Mutations in a minibinder against an ARF/SAR superfamily protein

Target sequence: MGQKISKMMNQIFGSKEMRLLMLGLDAAGKTTILYKLKLDTDVTTIPTVGFNVETVTYKNTKFNVWDVGGQDKIRPLWRHYFSGTQGLIFVIDSNDRDRIEEARSELARIIQDREMKDALLLVFANKQDVPGAMRPKEVSDALDLGRIARDHTWKVEPSCATTGEGIFEGLAWLSSNVKLPPK

Starting binder, 67 residues: QPPRYDPEEIQRLIDEVERKKDPEDAEILREQLEEYREEAERSGGNYGAADTALAVLMNLVEIILNQ

Structure prediction before any mutation:
Amino acid sequence: MGQKISKMMNQIFGSKEMRLLMLGLDAAGKTTILYKLKLDTDVTTIPTVGFNVETVTYKNTKFNVWDVGGQDKIRPLWRHYFSGTQGLIFVIDSNDRDRIEEARSELARIIQDREMKDALLLVFANKQDVPGAMRPKEVSDALDLGRIARDHTWKVEPSCATTGEGIFEGLAWLSSNVKLPPK
Amino acid sequence: QPPRYDPEEIQRLIDEVERKKDPEDAEILREQLEEYREEAERSGGNYGAADTALAVLMNLVEIILNQ
């Protein structure tokens, strides 16, 4: 079991350099996903003031992770993390219908930024273990992905971060679709 | 215990952002550094959480200056 997971991680992260953003509203499950991946990382503790970014490095992959709701004062500085980003991982709490429109608004502003024009979009429809969770198609419809991400290659992957289900499938999709620059 | 990141060095780097890159970015960065100083004073010198905020500011300044 553990040997198979390590082999999958090497296949995903061992051969490609990737710079990824992992974003979403608070409590969507971003930290749980990082924990489940057991990344060998320099994890920065979330500060009590200002802009909170967790930077996580695993092999050839760098993740920059933050909550997208609130913090309007520093939003203009987000663009500095967009440059060079090859993929956006957007994490959705599939049970939080009350905030899905807020999530759509935040995602639209990010994925439509000029610096993100070539980025892949992976949406984790997370927390699928809860009865009544929005299915992947319901999430894509609620986020209006066909419109707001029409110029991007995108996928919605059902996931349960606490069990790890769907996480490696989504990351494998990202890895297989990222184009390596010419050397 | 003193913080691992020197807020005076971060201030000098923010001044470089203003000079070499973008004055509006520098203004936002200065506001965030001021929030650190207010939080550190309110916490009586407890630098644990403030040190994390300084780490984020240093990372962002380095990204901007290296663009």
């Amino acid at each position: 079991m553990g040997q198979k997971i390590s082999k999958m991680m090497n296949q995903i992260f061992g051969s490609k350099e990737m710079r990824l953003l992992m974003l979403g509203l608070d409590a969507a499950g971003k930290t749980t996903i990082l924990y489940k991946l057991k990344l060998d990382t320099d994890v920065t503790t979330i500060p009590t003031v200002g802009f909170n970014v967790e930077t996580v490095t695993y092999k050839n992959t760098k993740f920059n992770v933050w909550d997208v709701g609130g913090q309007d004062k520093i939003r203009p500085l987000w663009r500095h993390y967009f440059s060079g980003t090859q993929g956006l991982i957007f994490v959705i709490d599939s049970n939080d219908r009350d905030r899905i429109e807020e999530a759509r608004s935040e995602l639209a502003r990010i994925i439509q930024d000029r610096e993100m024009k070539d980025a892949l979009l992976l949406v984790f429809a997370n927390k699928q273990d809860v009865p009544g969770a929005m299915r992947p198609k319901e999430v894509s419809d609620a986020l209006d992905l066909g419109r707001i991400a029409r110029d991007h290659t995108w996928k919605v992957e059902p996931s349960c971060a606490t069990t790890g289900e769907g996480i490696f499938e989504g990351l494998a999709w990202l890895s297989s679709n990222v184009k390596l620059p010419p050397k | 215990q003193p913080p691992r990141y020197d807020p005076e060095e971060i201030q000098r780097l923010i001044d470089e952002v203003e000079r070499k890159k973008d004055p509006e970015d520098a203004e936002i960065l200065r506001e965030q550094l001021e929030e650190y100083r207010e939080e550190a004073e309110r916490s009586g010198g407890n630098y644990g959480a403030a040190d994390t905020a300084l780490a984020v500011l240093m990372n962002l300044v380095e990204i901007i200056l290296n663009q």

The target belongs to the ARF/SAR superfamily of small GTPases. Its site comprises a loop and strand from P47 to E54 and a largely helical stretch from K73 to Y81. The starting binder meets it mainly with helices 2 and 3, placing nonpolar side chains against target F51, L77, H80 and Y81 and acidic ones beside target K73 and R79. All structures and binding outcomes here are computed, and none is measured.

Trial 1 makes I64N in the starting design, and computed binding drops sharply. Binder I64, in helix 3, rests against target H80, whereas the variant has no reliable bound arrangement. A small polar amide is probably a poor substitute for the hydrocarbon surface against that ring.

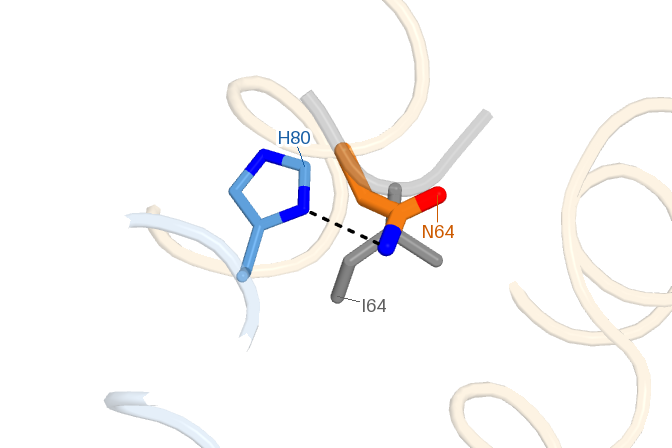
I64N near target H80, with the old side chain in gray, the new one in orange and target residues in blue. Each close-up shows one of several predicted models, with close polar atoms joined by dashes; some don't hold up in repeat predictions, and the text doesn't count them.

Trial 2, I28E, is predicted to destabilize the complex severely. Binder I28 in helix 2 lies against target P76 and L77, and with glutamate the binder cannot be placed with confidence. The likely cost is burying a charge against two nonpolar residues.

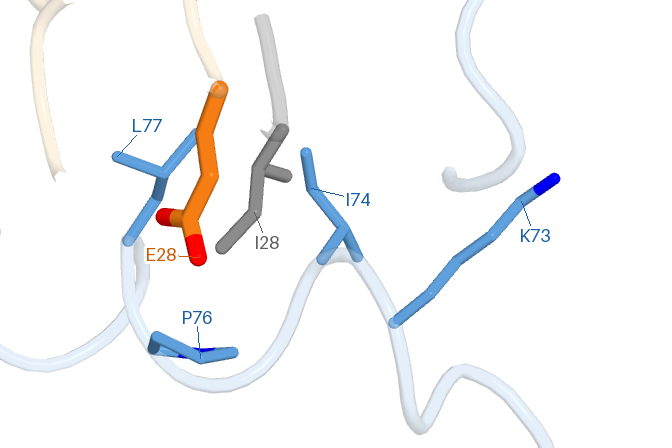
I28E with target K73, I74, P76 and L77.

In trial 3, L60N is inferior by the score. Binder L60 reaches from helix 3 to target L77 and Y81. The variant's contacts are uncertain, but asparagine presumably covers this hydrophobic patch less well than leucine.

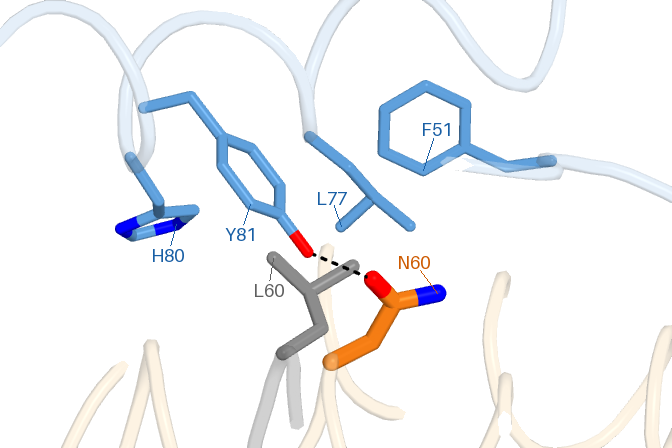
L60N with target F51, L77, H80 and Y81.

Trial 4 introduces L29F, and computed binding falls steeply. Binder L29 in helix 2 also touches target L77. Phenylalanine keeps the position hydrophobic yet yields no dependable model of the complex, suggesting that its rigid ring does not fit.

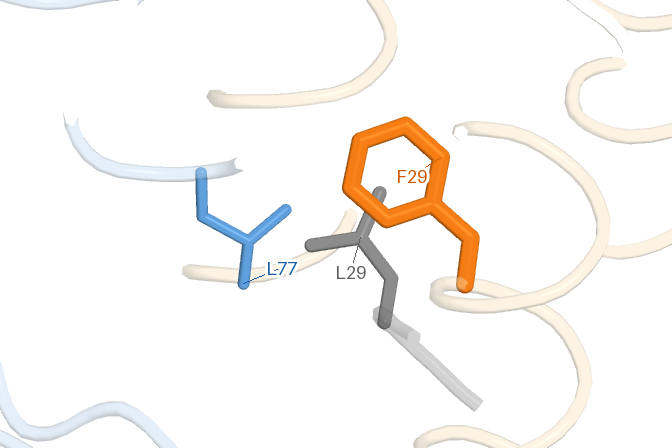
L29F beside target L77.

Trial 5, L29A, is predicted to destabilize the complex, though less than L29F. The binding mode is again unresolved, and alanine is probably too short to reach target L77. Together the two variants point to a preference for leucine's size and shape.

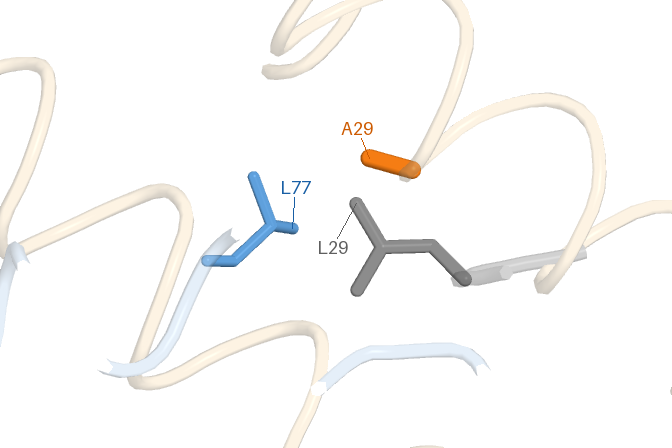
L29A beside target L77.

With D22I in trial 6, computed binding is essentially unchanged. Binder D22 sits in a loop and forms a salt bridge with target R79, which isoleucine only grazes. The bridge appears dispensable, perhaps because binder D25 also pairs with that arginine. The mutation is not kept.

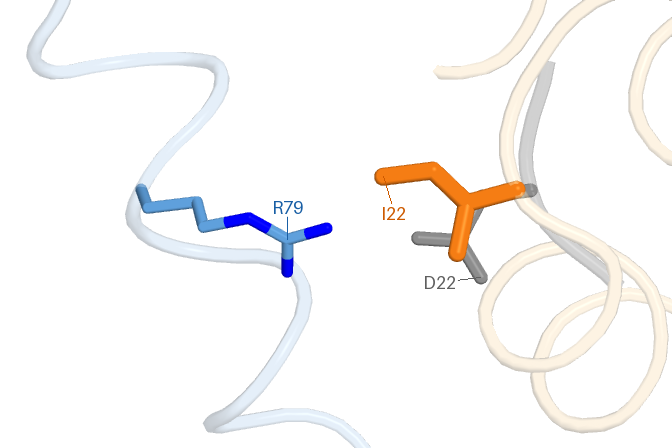
D22I beside target R79.

Trial 7, E35D, is about level with the starting design by the score. Both acids reach from binder helix 2 to form a salt bridge with target K73, so the pairing seems to tolerate a shorter side chain. Glutamate is retained.

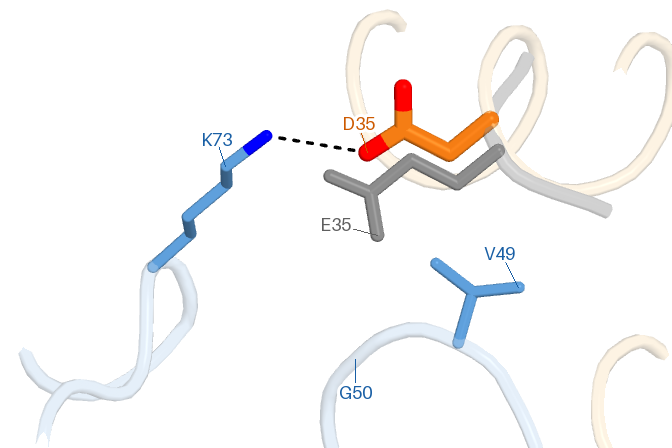
E35D with target V49, G50 and K73.

Trial 8 tests I64L, which is far inferior by the score. Isoleucine contacts target H80, while its isomer leaves the binder without a credible placement. Hydrophobicity alone is evidently insufficient at position 64. The branching of the side chain may matter, though the contacts do not explain so large an effect.

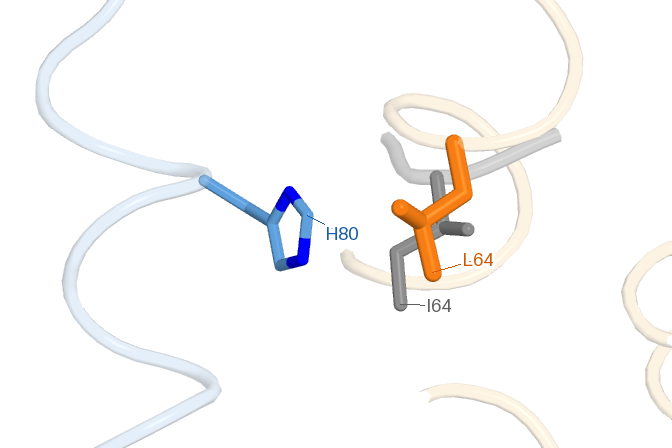
I64L beside target H80.

In trial 9, V56T is predicted to stabilize the complex. Binder V56 in helix 3 touches target F51. Threonine keeps that contact, adds target N52 and V53, and hydrogen-bonds to the V53 backbone. Elsewhere, binder L60 gains target F51, and binder E35 loses its bridge to target K73. A hydroxyl on a valine-sized side chain plausibly satisfies an exposed backbone group of the strand. This variant becomes the current lead.

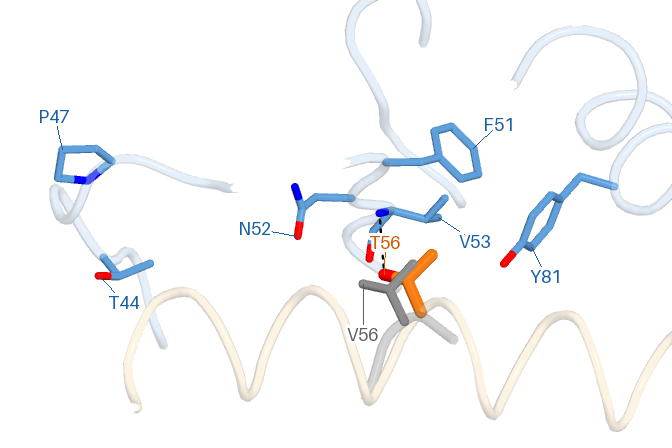
V56T with target residues including F51, N52 and V53.

Trial 10 combines T52R and N59F, and computed binding goes down sharply. In helix 3 of the current lead, T52 touches target N52 and N59 hydrogen-bonds to target Y81. Both replacements are bulkier, and phenylalanine cannot make that bond. With no trustworthy structure for the pair, the loss cannot be assigned to either mutation.

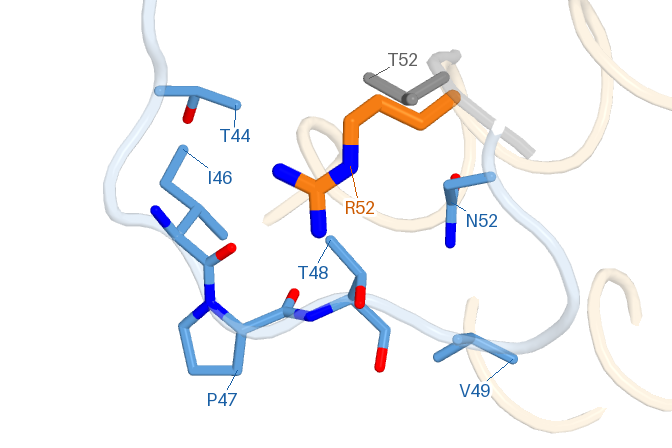
T52R, with the variant laid onto the earlier design's pose, near target P47, T48, V49 and N52.

Trial 11, D25I, is inferior to the current lead by the score. Binder D25 in helix 2 touches target L77, forms a salt bridge with R79 and hydrogen-bonds to H80. Isoleucine offers only nonpolar contact with target P76 and L77. Binder D22 also loses target R79, and binder I28 loses target I74. New links from binder Q32 to the target F51 backbone and from binder E35 to target K73 apparently fail to compensate.

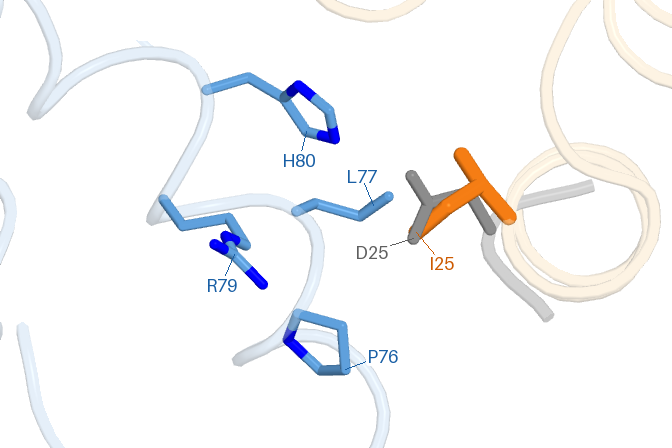
D25I with target P76, L77, R79 and H80.

Trial 12 pairs L29V with I63F and is predicted to destabilize the complex greatly. Binder L29 contacts target L77, and binder I63 in helix 3 lies against target H80 and Y81. The variant's own contacts cannot be established. A shortened side chain at 29, crowding at 63, or both could be responsible.

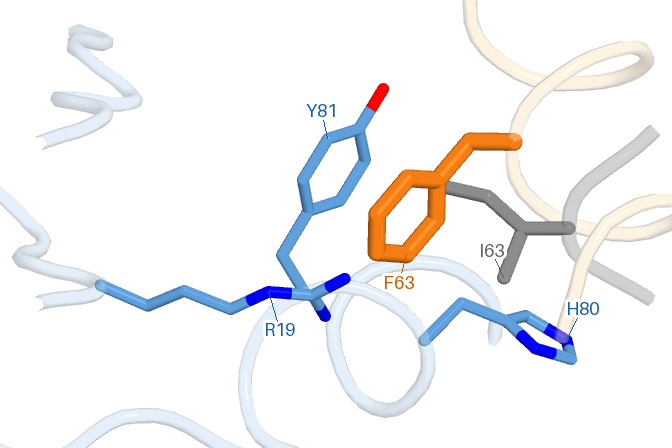
I63F with target R19, H80 and Y81.

In trial 13, I28T and T56K together leave computed binding about the same. Binder T28 keeps target L77 but gives up I74 and P76. Binder K56 still touches target F51 and trades the N52 and V53 contacts for a salt bridge with E54. Binder E35 regains target K73 and binder Q67 bonds to the target H80 backbone, while binder N59 loses target Y81. Gains and losses may cancel, and neither mutation is kept.

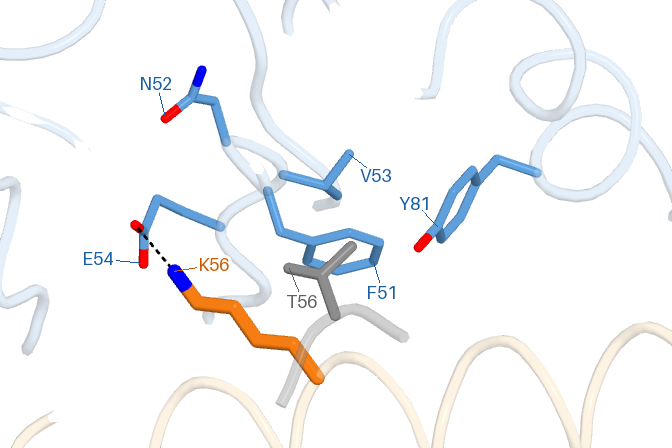
T56K with target F51, N52, V53, E54 and Y81.

Trial 14, T56N, is predicted to have little effect on the stability of the complex. Asparagine touches target F51 and hydrogen-bonds to its backbone instead of that of V53. Binder T52 gains target P47 and binder Q67 the H80 backbone, while binder N59 loses its bond to target Y81. Position 56 seems to reward a polar link to the strand, which several side chains can supply. Threonine stays.

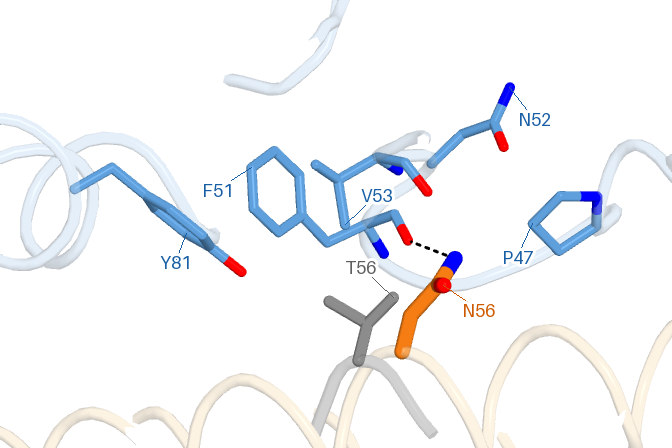
T56N with target P47, F51, N52, V53 and Y81.

Trial 15 makes M58K, and computed binding goes up. Neither residue at this helix 3 position has a persistent contact with the target. However, binder Y36 now lies against target V49 and G50 and hydrogen-bonds to the F51 backbone, while binder L60 loses F51. The benefit is presumably indirect, perhaps a shift in how the helices sit. K58 joins T56 in the current lead.

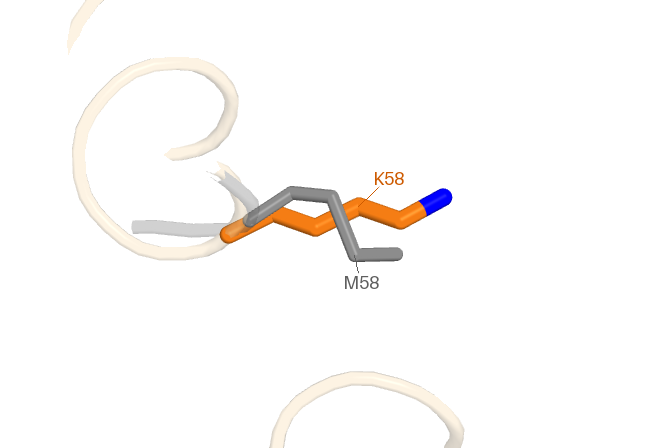
M58K, with no target residue close enough to be drawn.

Trial 16 combines T52R and I63L, and the pair is superior by the score. Binder T52 hydrogen-bonds to target N52, whereas arginine lies against target T48 and forms a salt bridge with E54. Binder L63 keeps isoleucine's contacts with target H80 and Y81. Binder Y36, N59 and L60 lose their links to target V49, Y81 and H80, respectively. The new charge pair is a plausible source of the gain, but neither mutation is tested alone. Both are kept. The contrast with trial 10 casts suspicion on N59F, although positions 58 and 63 also differ.

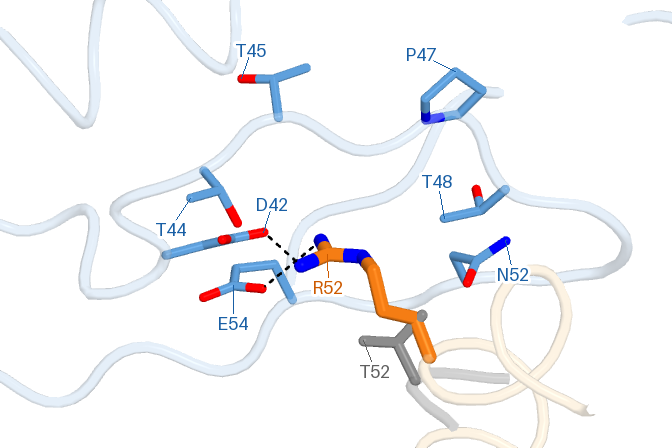
T52R with target residues including D42, T48, N52 and E54.

The best design carries T52R, V56T, M58K and I63L. It is far superior to the start by the score, and its interface is predicted with confidence.

Final sequence: QPPRYDPEEIQRLIDEVERKKDPEDAEILREQLEEYREEAERSGGNYGAADRALATLKNLVELILNQ

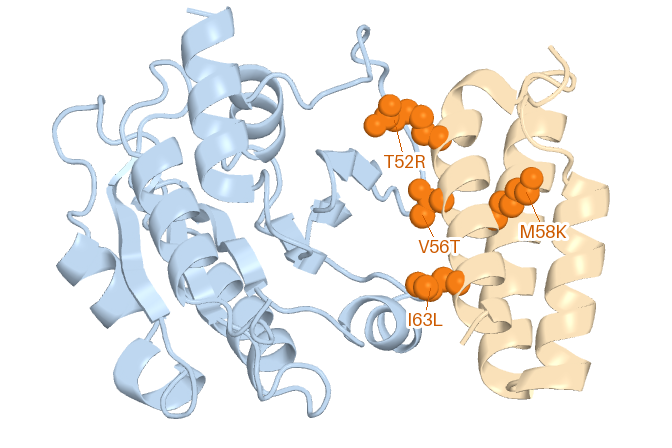
The final complex, with the target in pale blue, the binder in pale orange and side chains that differ from the start as orange spheres.

The predictions favor a closely fitted aliphatic surface over target I74, P76, L77, H80 and Y81. It comes from binder I28, L29, L60 and I64, with leucine or isoleucine at 63. Beside it, they favor aspartate at binder 25 to engage target R79 and H80, while the salt bridges from binder 22 and 35 appear less critical.

Along the target's loop and strand, the preferred chemistry is more polar: threonine or asparagine at binder 56 and tyrosine at 36 to bond with the backbone, and arginine at binder 52, in the company of L63, to pair with target E54. Lysine is favored over methionine at binder 58 despite lying outside the interface. The changes to avoid, by these predictions, are a negative charge at binder 28, asparagine at 60 or 64, a larger or smaller residue at 29, isoleucine in place of the acid at 25, and even the conservative exchange of isoleucine for leucine at 64.